# Minibinder design against an Oscillospiraceae DNA gyrase inhibitor

Target, the DNA gyrase inhibitor: MKFYIQIKEITVPTCEVIYMRRTGAYGNKNRELMDNFKKWLRANHLYNSKTTIWAIPLDALYSTESSMCRYDVCAAKPKDHVYSSSEIQTREIQGGKYIVFLIPHTAESVMAAWQKCFEGTIQRKCILDTSRPVMECYRKELVDKHYCELYVPIL

Starting binder: MSLRELVDKVRRAVERDPRARESLEDLVRVFRRVAAEMEDAGGDPERIELLQASYRRALEMFLIGVELYKQF

Here is the predicted structure of the unmutated complex.
């Protein structure tokens, strides 16, 4: 069964990001984090049609108590923008090769992508790079068309 | 957590999912694909370790998918 509209392999450079982090059980509180991050981006004039937001669950549920799970929402660090906020930190998203799945922007499609993407990755004779996180990617232009992407890191 | 314990945890989570039958079939396909890739690795221990890590990660992604569904 095909869960995606399009699949491709791309190579992405390492990039600096600004982010907000929540620690706690994955769930509806992470949606609140995303909403707060979008509000912050808008208030700082960093939210426009070219904006991309990455959403990243950072912790494995089998080895991390749910109360300790980290979830980041990230955007590219602006080059010449000055901002000051205790809510915003910076880090790098490690670049490299990814398999990218274009999917409908729905809870069902996102869940299906997380559950089904591994088989497609292996069929292409790719091996997951477990040193880098799987990321949901929300490009404003795609979200406005009701799409989003799942980035699966590969070696 | 042992790989067996992780598999049991994923199986139980999948059984509670409204799409349990389809998700369970996905787990079987994942297992079969990893086994085939390990056979193709020809005994290369580095590649076998990477495939084992990949399988563990795929099981984790199943669990994350179930939890992320709850976010809406």
């Amino acid at each position: 069964m095909k869960f995606y509209i399009q699949i491709k392999e791309i190579t992405v450079p390492t990039c600096e990001v600004i982010y907000m982090r929540r620690t706690g059980a994955y769930g509806n509180k992470n949606r609140e984090l995303m909403d707060n991050f979008k509000k912050w981006l808008r208030a700082n004039h960093l939210y426009n049609s070219k904006t991309t937001i990455w959403a990243i669950p950072l912790d494995a549920l089998y080895s991390t108590e749910s109360s300790m799970c980290r979830y980041d929402v990230c955007a590219a660090k602006p080059k010449d923008h000055v901002y000051s906020s205790s809510e915003i930190q910076t880090r790098e998203i490690q670049g490299g090769k990814y398999i990218v799945f274009l999917i409908p922007h729905t809870a069902e499609s996102v869940m299906a992508a997380w559950q089904k993407c591994f088989e497609g990755t292996i069929q292409r004779k790719c091996i997951l790079d477990t040193s880098r996180p799987v990321m949901e990617c929300y490009r404003k232009e795609l979200v406005d068309k009701h799409y989003c992407e799942l980035y699966v890191p590969i070696l | 957590m042992s790989l067996r314990e992780l598999v049991d945890k994923v199986r139980r989570a999948v059984e509670r999912d409204p799409r349990a039958r389809e998700s369970l079939e996905d787990l079987v396909r994942v297992f079969r694909r990893v086994a085939a890739e390990m056979e193709d690795a020809g005994g290369d221990p580095e590649r076998i370790e990477l495939l084992q890590a990949s399988y563990r990660r795929a099981l984790e992604m199943f669990l994350i998918g179930v939890e992320l569904y709850k976010q809406f």

All structures and binding effects here were predicted by a model, and none is an experimental finding.

## Ser54Lys, Leu63Phe and Leu68Trp

This variant was far inferior to the starting binder by the score. In helix 3 of the binder, Ser54 had touched target Phe118 and Leu128, Leu63 target Leu61, and Leu68 target Trp114. The mutant could not be placed reliably, so no single mutation could be blamed.

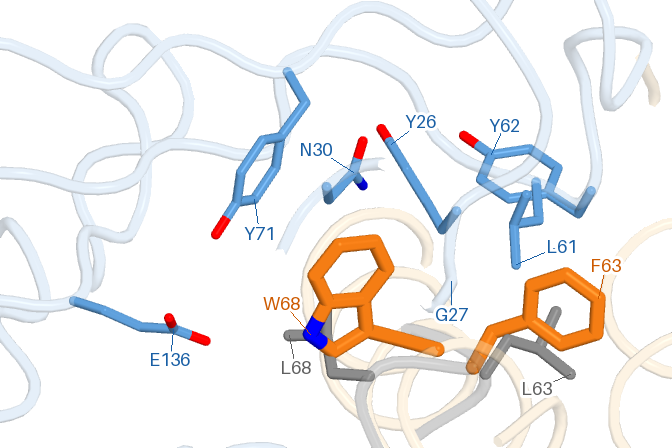
Leu68Trp and Leu63Phe with target Tyr26, Leu61 and Tyr71, showing old side chains in gray, new ones in orange and target residues in blue. These views use one predicted model apiece and draw its polar contacts as dashes; the text counts only contacts that most of the models share.

## Met61Asn

The predicted effect of Met61Asn, in helix 3, was negative. Methionine had reached target Trp114, Cys117 and Val134, whereas asparagine met only Trp114. It was probably too short to fill this largely hydrophobic site.

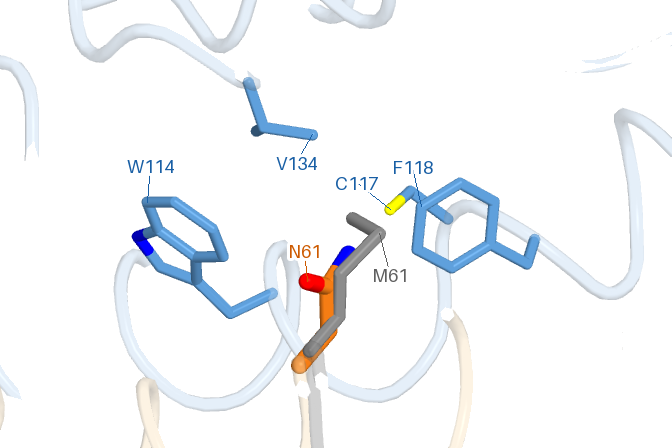
Met61Asn with target Trp114, Cys117, Phe118 and Val134.

## Leu63Tyr and Phe72Arg

Far superior by the score, this variant became the incumbent. Tyr63 still lay against target Leu61, while the terminal Arg72 gave up phenylalanine's contact with target Ala107. Helix 2 lost salt bridges to target Lys116 and Glu119, but gained one from binder Arg19 to target Glu108, plus contact between binder Leu27 and target Phe118. Neither mutation was tested alone.

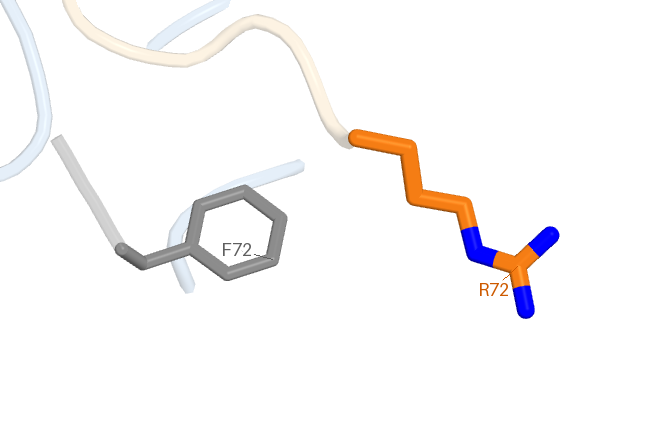
Phe72Arg, with the old binder overlaid on the new pose and no target residue near enough to draw.

## Lys9Ile

Lys9Ile, in helix 1, had a strongly negative predicted effect. Neither side chain made lasting contact with the target, so direct interactions did not explain it. Losses elsewhere, including binder Leu6 against target Tyr62 and the Arg19 salt bridge, suggested an indirect change in how the helices sat.

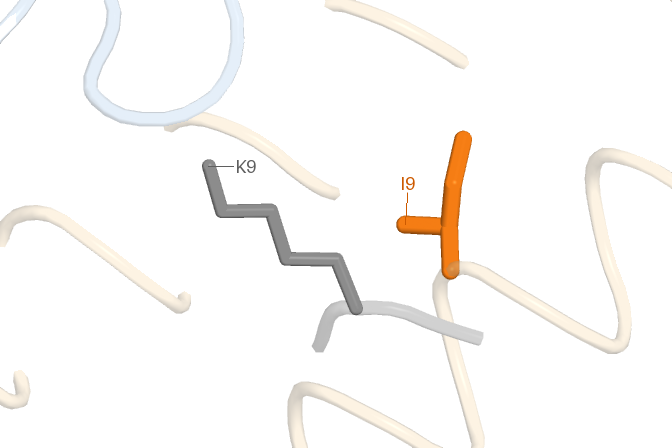
Lys9Ile, with the old binder overlaid on the new pose and no target residue within drawing range.

## Ser54Phe and Tyr69Ile

The pair scored as far inferior to the incumbent. Phe54 reached target Thr121 and Ile122 but lost serine's hydrogen bond to the backbone of target Leu128. In the binder's closing loop, Tyr69 had touched target Ala107, Val110 and Met111 and hydrogen-bonded to Glu136; isoleucine kept only Met111. Either lost hydroxyl could have mattered.

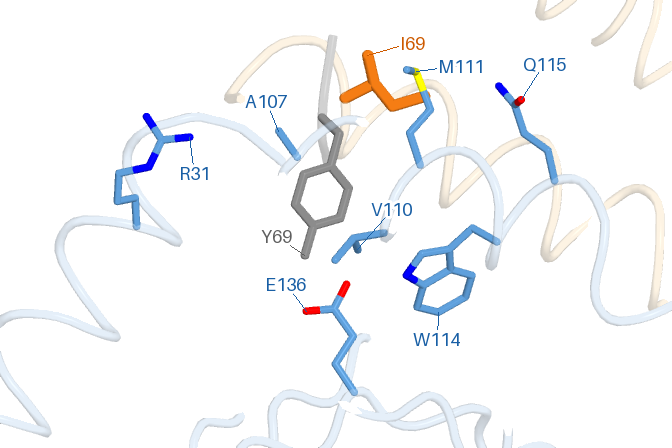
Tyr69Ile with target Ala107, Val110, Met111 and Glu136.

## Tyr63Phe

The predicted effect of Tyr63Phe was neutral, and tyrosine stayed. Both rings rested against target Leu61, suggesting that the hydroxyl added little.

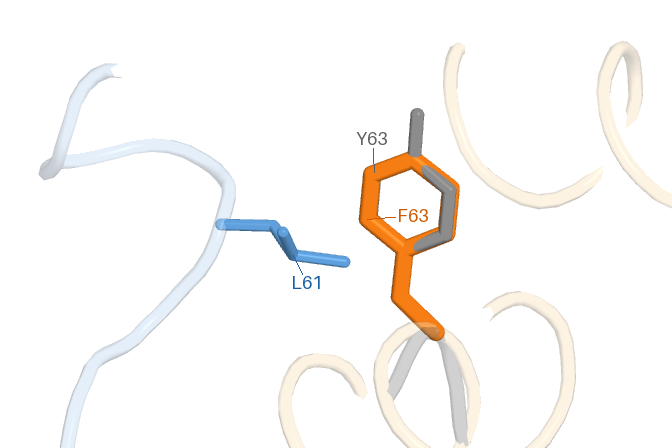
Tyr63Phe beside target Leu61.

## Met61Gln

Met61Gln was superior by the score and was carried forward. Glutamine kept target Val134 and exchanged Trp114 and Cys117 for Phe118, while binder Val34 gained target Ile122. Glutamine and asparagine both carry an amide, so their opposite results pointed to length: one more methylene apparently gave the needed reach. Why glutamine outdid methionine was less clear.

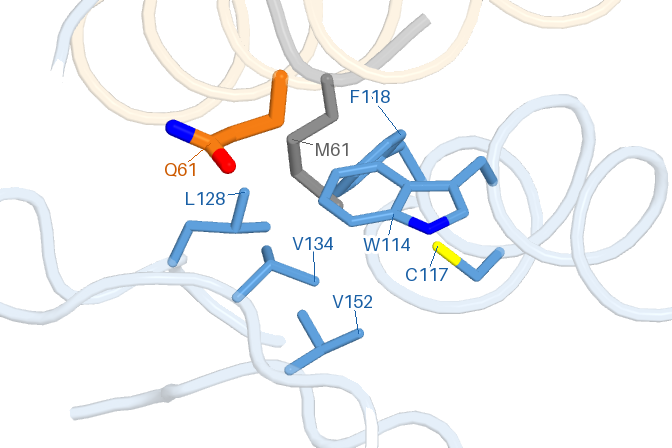
Met61Gln with target Trp114, Cys117, Phe118 and Val134.

## Ala58Val and Leu68Ile

Together these helix 3 mutations had a large negative predicted effect. Val58 met target Phe118, as alanine had. Leu68 had nestled among target Tyr26, Pro57, Tyr71 and Trp114, but isoleucine kept only the tyrosines. The binder shifted, and its Leu27 left target Phe118. Both new side chains branch close to the backbone, which may have suited the helix or these snug sites poorly.

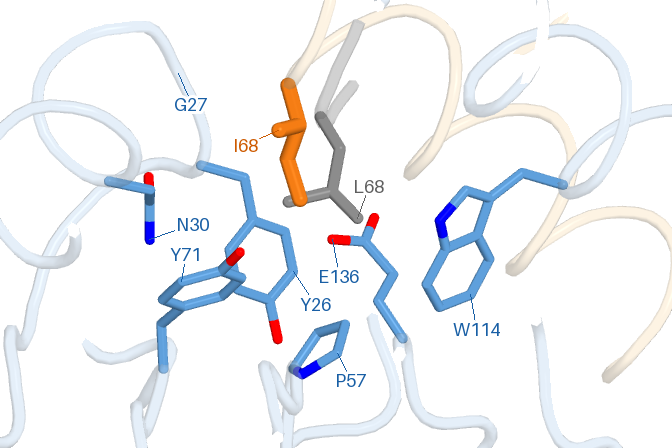
Leu68Ile with target Tyr26, Pro57, Tyr71 and Trp114.

## Glu67Lys

By the score, Glu67Lys was level with the incumbent and was not kept. Glutamate, late in helix 3, had touched target Tyr26 and Leu61; lysine retained only Leu61. Charge seemed unimportant here.

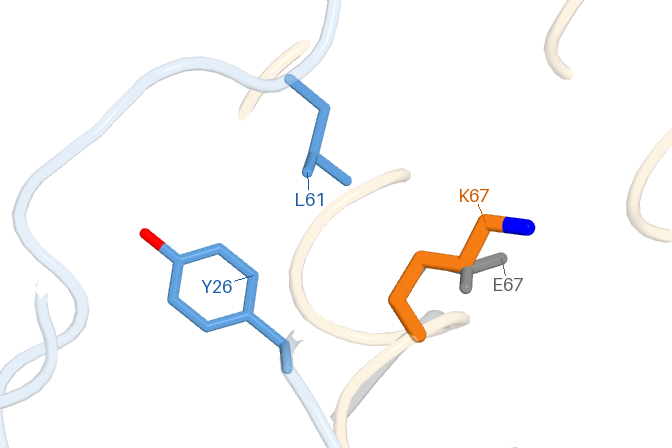
Glu67Lys beside target Tyr26 and Leu61.

## Glu67Gly

Glu67Gly also had a neutral predicted effect, leaving the incumbent in place. Glycine merely grazed target Tyr26, Gly27 and Leu61. Either the glutamate contributed little, or new contacts nearby, such as binder Tyr63 with target Tyr62, compensated.

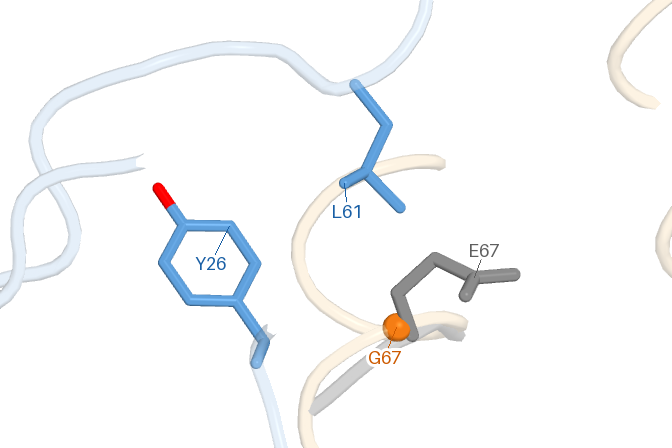
Glu67Gly beside target Tyr26 and Leu61.

## Ser54Trp and Phe62Leu

This variant was far inferior by the score. Trp54 reached target Phe118 and Ile122 and hydrogen-bonded to Thr121, but gave up the bond to the Leu128 backbone. Binder Phe62, in helix 3, had touched target Gln115 and Phe118; leucine kept only Gln115. The salt bridge from binder Glu37 to target Lys125 also broke. The bulky indole may have displaced helix 2, though losing the ring at 62 could equally have been responsible.

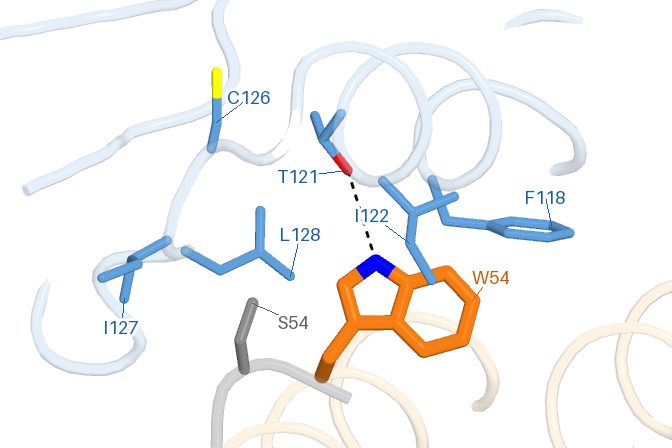
Ser54Trp with target Phe118, Thr121, Ile122 and Leu128.

## Arg33Gln and Phe62Val

The predicted effect of this pair was strongly negative. Arg33, in helix 2, had only brushed target Gln123, and glutamine made no lasting contact. Val62 kept target Phe118 but lost Gln115. Both smaller replacements for Phe62 had thus failed to span the two residues, hinting that the ring mattered, although neither was tried alone.

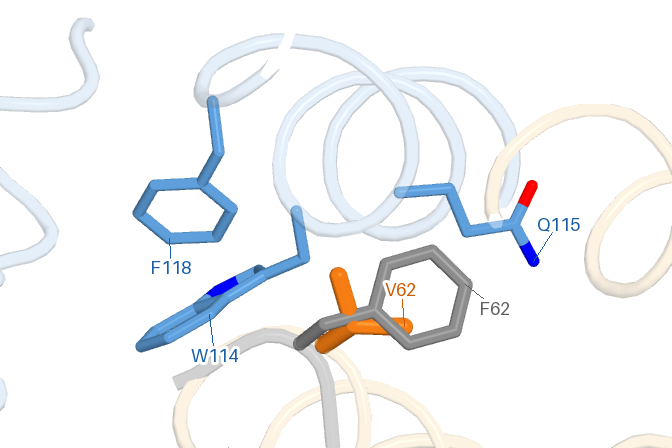
Phe62Val with target Trp114, Gln115 and Phe118.

## Arg19Ser, Leu51Asn and Ile64Val

The triple variant was superior by the score and replaced the incumbent. In helix 2, Ser19 hydrogen-bonded to target Gln115, which arginine had only skimmed. In helix 3, Asn51 remained peripheral, near target Ile127, and Val64 kept isoleucine's contacts with target Tyr26, Pro57 and Trp114. The new hydrogen bond was a plausible contributor, but the credit could not be divided.

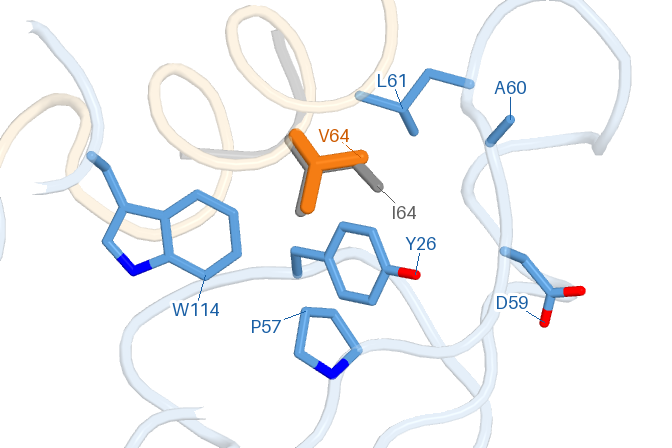
Ile64Val with target Tyr26, Pro57 and Trp114.

## Glu60Ala

For Glu60Ala, in helix 3, the predicted effect was sharply negative. Glutamate had lain against target Tyr62 and hydrogen-bonded to it. Alanine has neither that reach nor a polar tip, and the model no longer settled on a dependable complex, suggesting that Glu60 anchored the binder to this target loop.

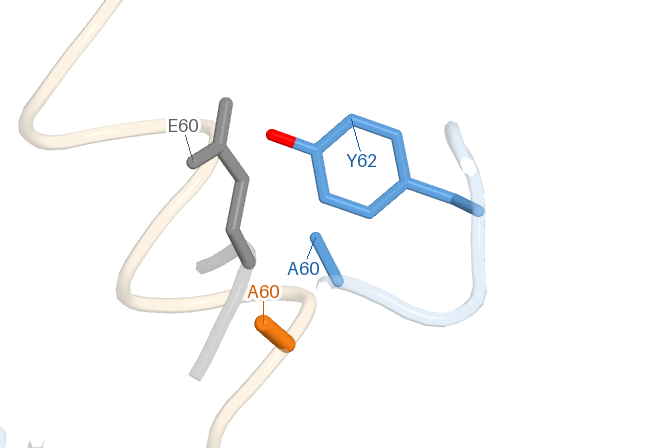
Glu60Ala beside target Ala60 and Tyr62.

## Leu50Arg

Leu50Arg, in helix 3, was comparable to the incumbent by the score and was dropped. The longer arginine made fuller contact with target Ile127 and Leu155 than leucine had, but extra contact at this edge apparently counted for little.

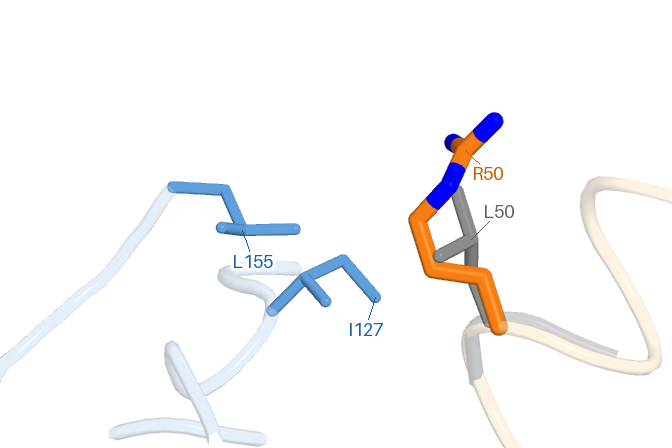
Leu50Arg beside target Ile127 and Leu155.

## Leu50Arg and Arg57Lys

Combined, these had a neutral predicted effect and were not retained. Arg50 behaved as before. Further along helix 3, Lys57 kept arginine's contacts with target Leu128 and Thr130 and its hydrogen bond to the Arg132 backbone, adding one to the Thr130 backbone. Either long, positive side chain seemed able to serve this loop's carbonyls.

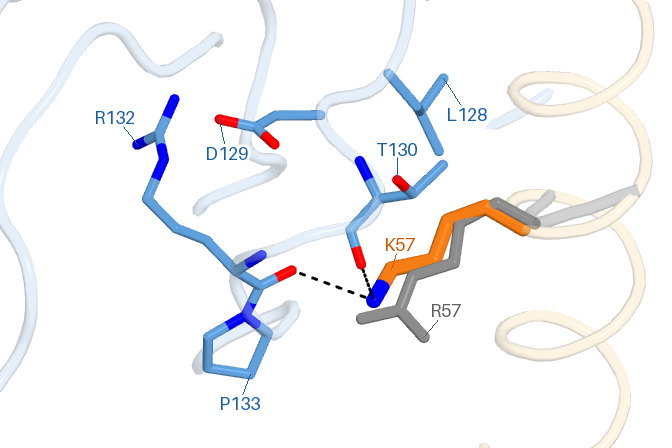
Arg57Lys with target Leu128, Thr130 and Arg132.

## Tyr63Leu and Glu67Gln

This variant was on a par with the incumbent by the score and was not adopted. Leu63 still met target Leu61, and Gln67 kept target Tyr26 and Leu61. Restoring leucine at so little cost hinted that the earlier large gain owed more to Phe72Arg, although the background had since changed.

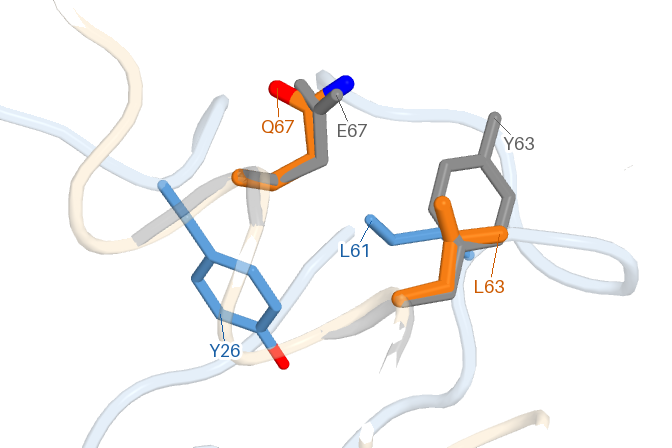
Glu67Gln and Tyr63Leu beside target Tyr26 and Leu61.

## Final design

The best design carried Arg19Ser, Leu51Asn, Met61Gln, Leu63Tyr, Ile64Val and Phe72Arg. It was far superior to the start by the score, and its interface was predicted with confidence.

Sequence: MSLRELVDKVRRAVERDPSARESLEDLVRVFRRVAAEMEDAGGDPERIELNQASYRRALEQFYVGVELYKQR

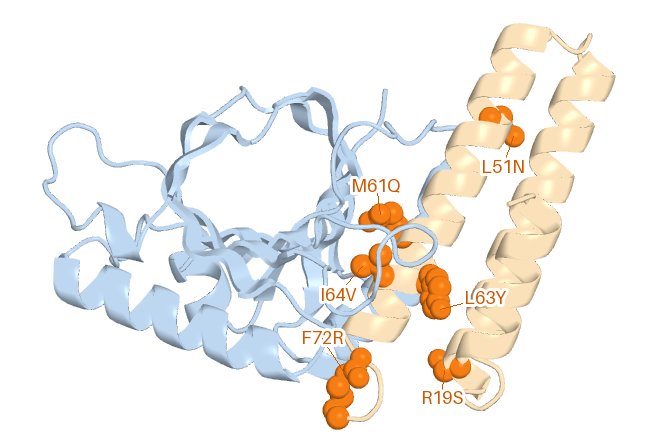
The whole final complex, with the target pale blue, the binder pale orange and side chains differing from the start as orange spheres.

## What the predictions favored

Binder helix 3 carried most of the modelled interface. Single mutations gave the clearest guidance: the predictions favored Glu60 for hydrogen bonding to target Tyr62, and a long side chain at 61, preferably glutamine, reaching target Phe118 and Val134.

Combined mutations suggested keeping small residues at binder 54 and 58, with Ser54 bonding to the target Leu128 backbone, and Phe62 across target Gln115 and Phe118. They also supported Leu68 in the target's Tyr26, Pro57, Tyr71 and Trp114 pocket, valine or isoleucine beside it at 64, and Tyr69 bonding to target Glu136. Arginine or lysine suited 57, and the favored designs had Arg72 at the terminus. Binder helix 2 added Ser19 against target Gln115, hydrophobic Leu27, Val30 and Val34 along target Phe118 and Ile122, and Glu37 paired with target Lys125.

Binder positions 50 and 67 were tolerant, and 63 accepted leucine or an aromatic ring. The predictions argued against alanine at 60, asparagine at 61 and isoleucine at 9, even though that last position lay off the interface. Less certainly, they disfavored bulk at 54, branching near the backbone at 58 or 68, tryptophan at 68, and loss of the rings at 62 and 69.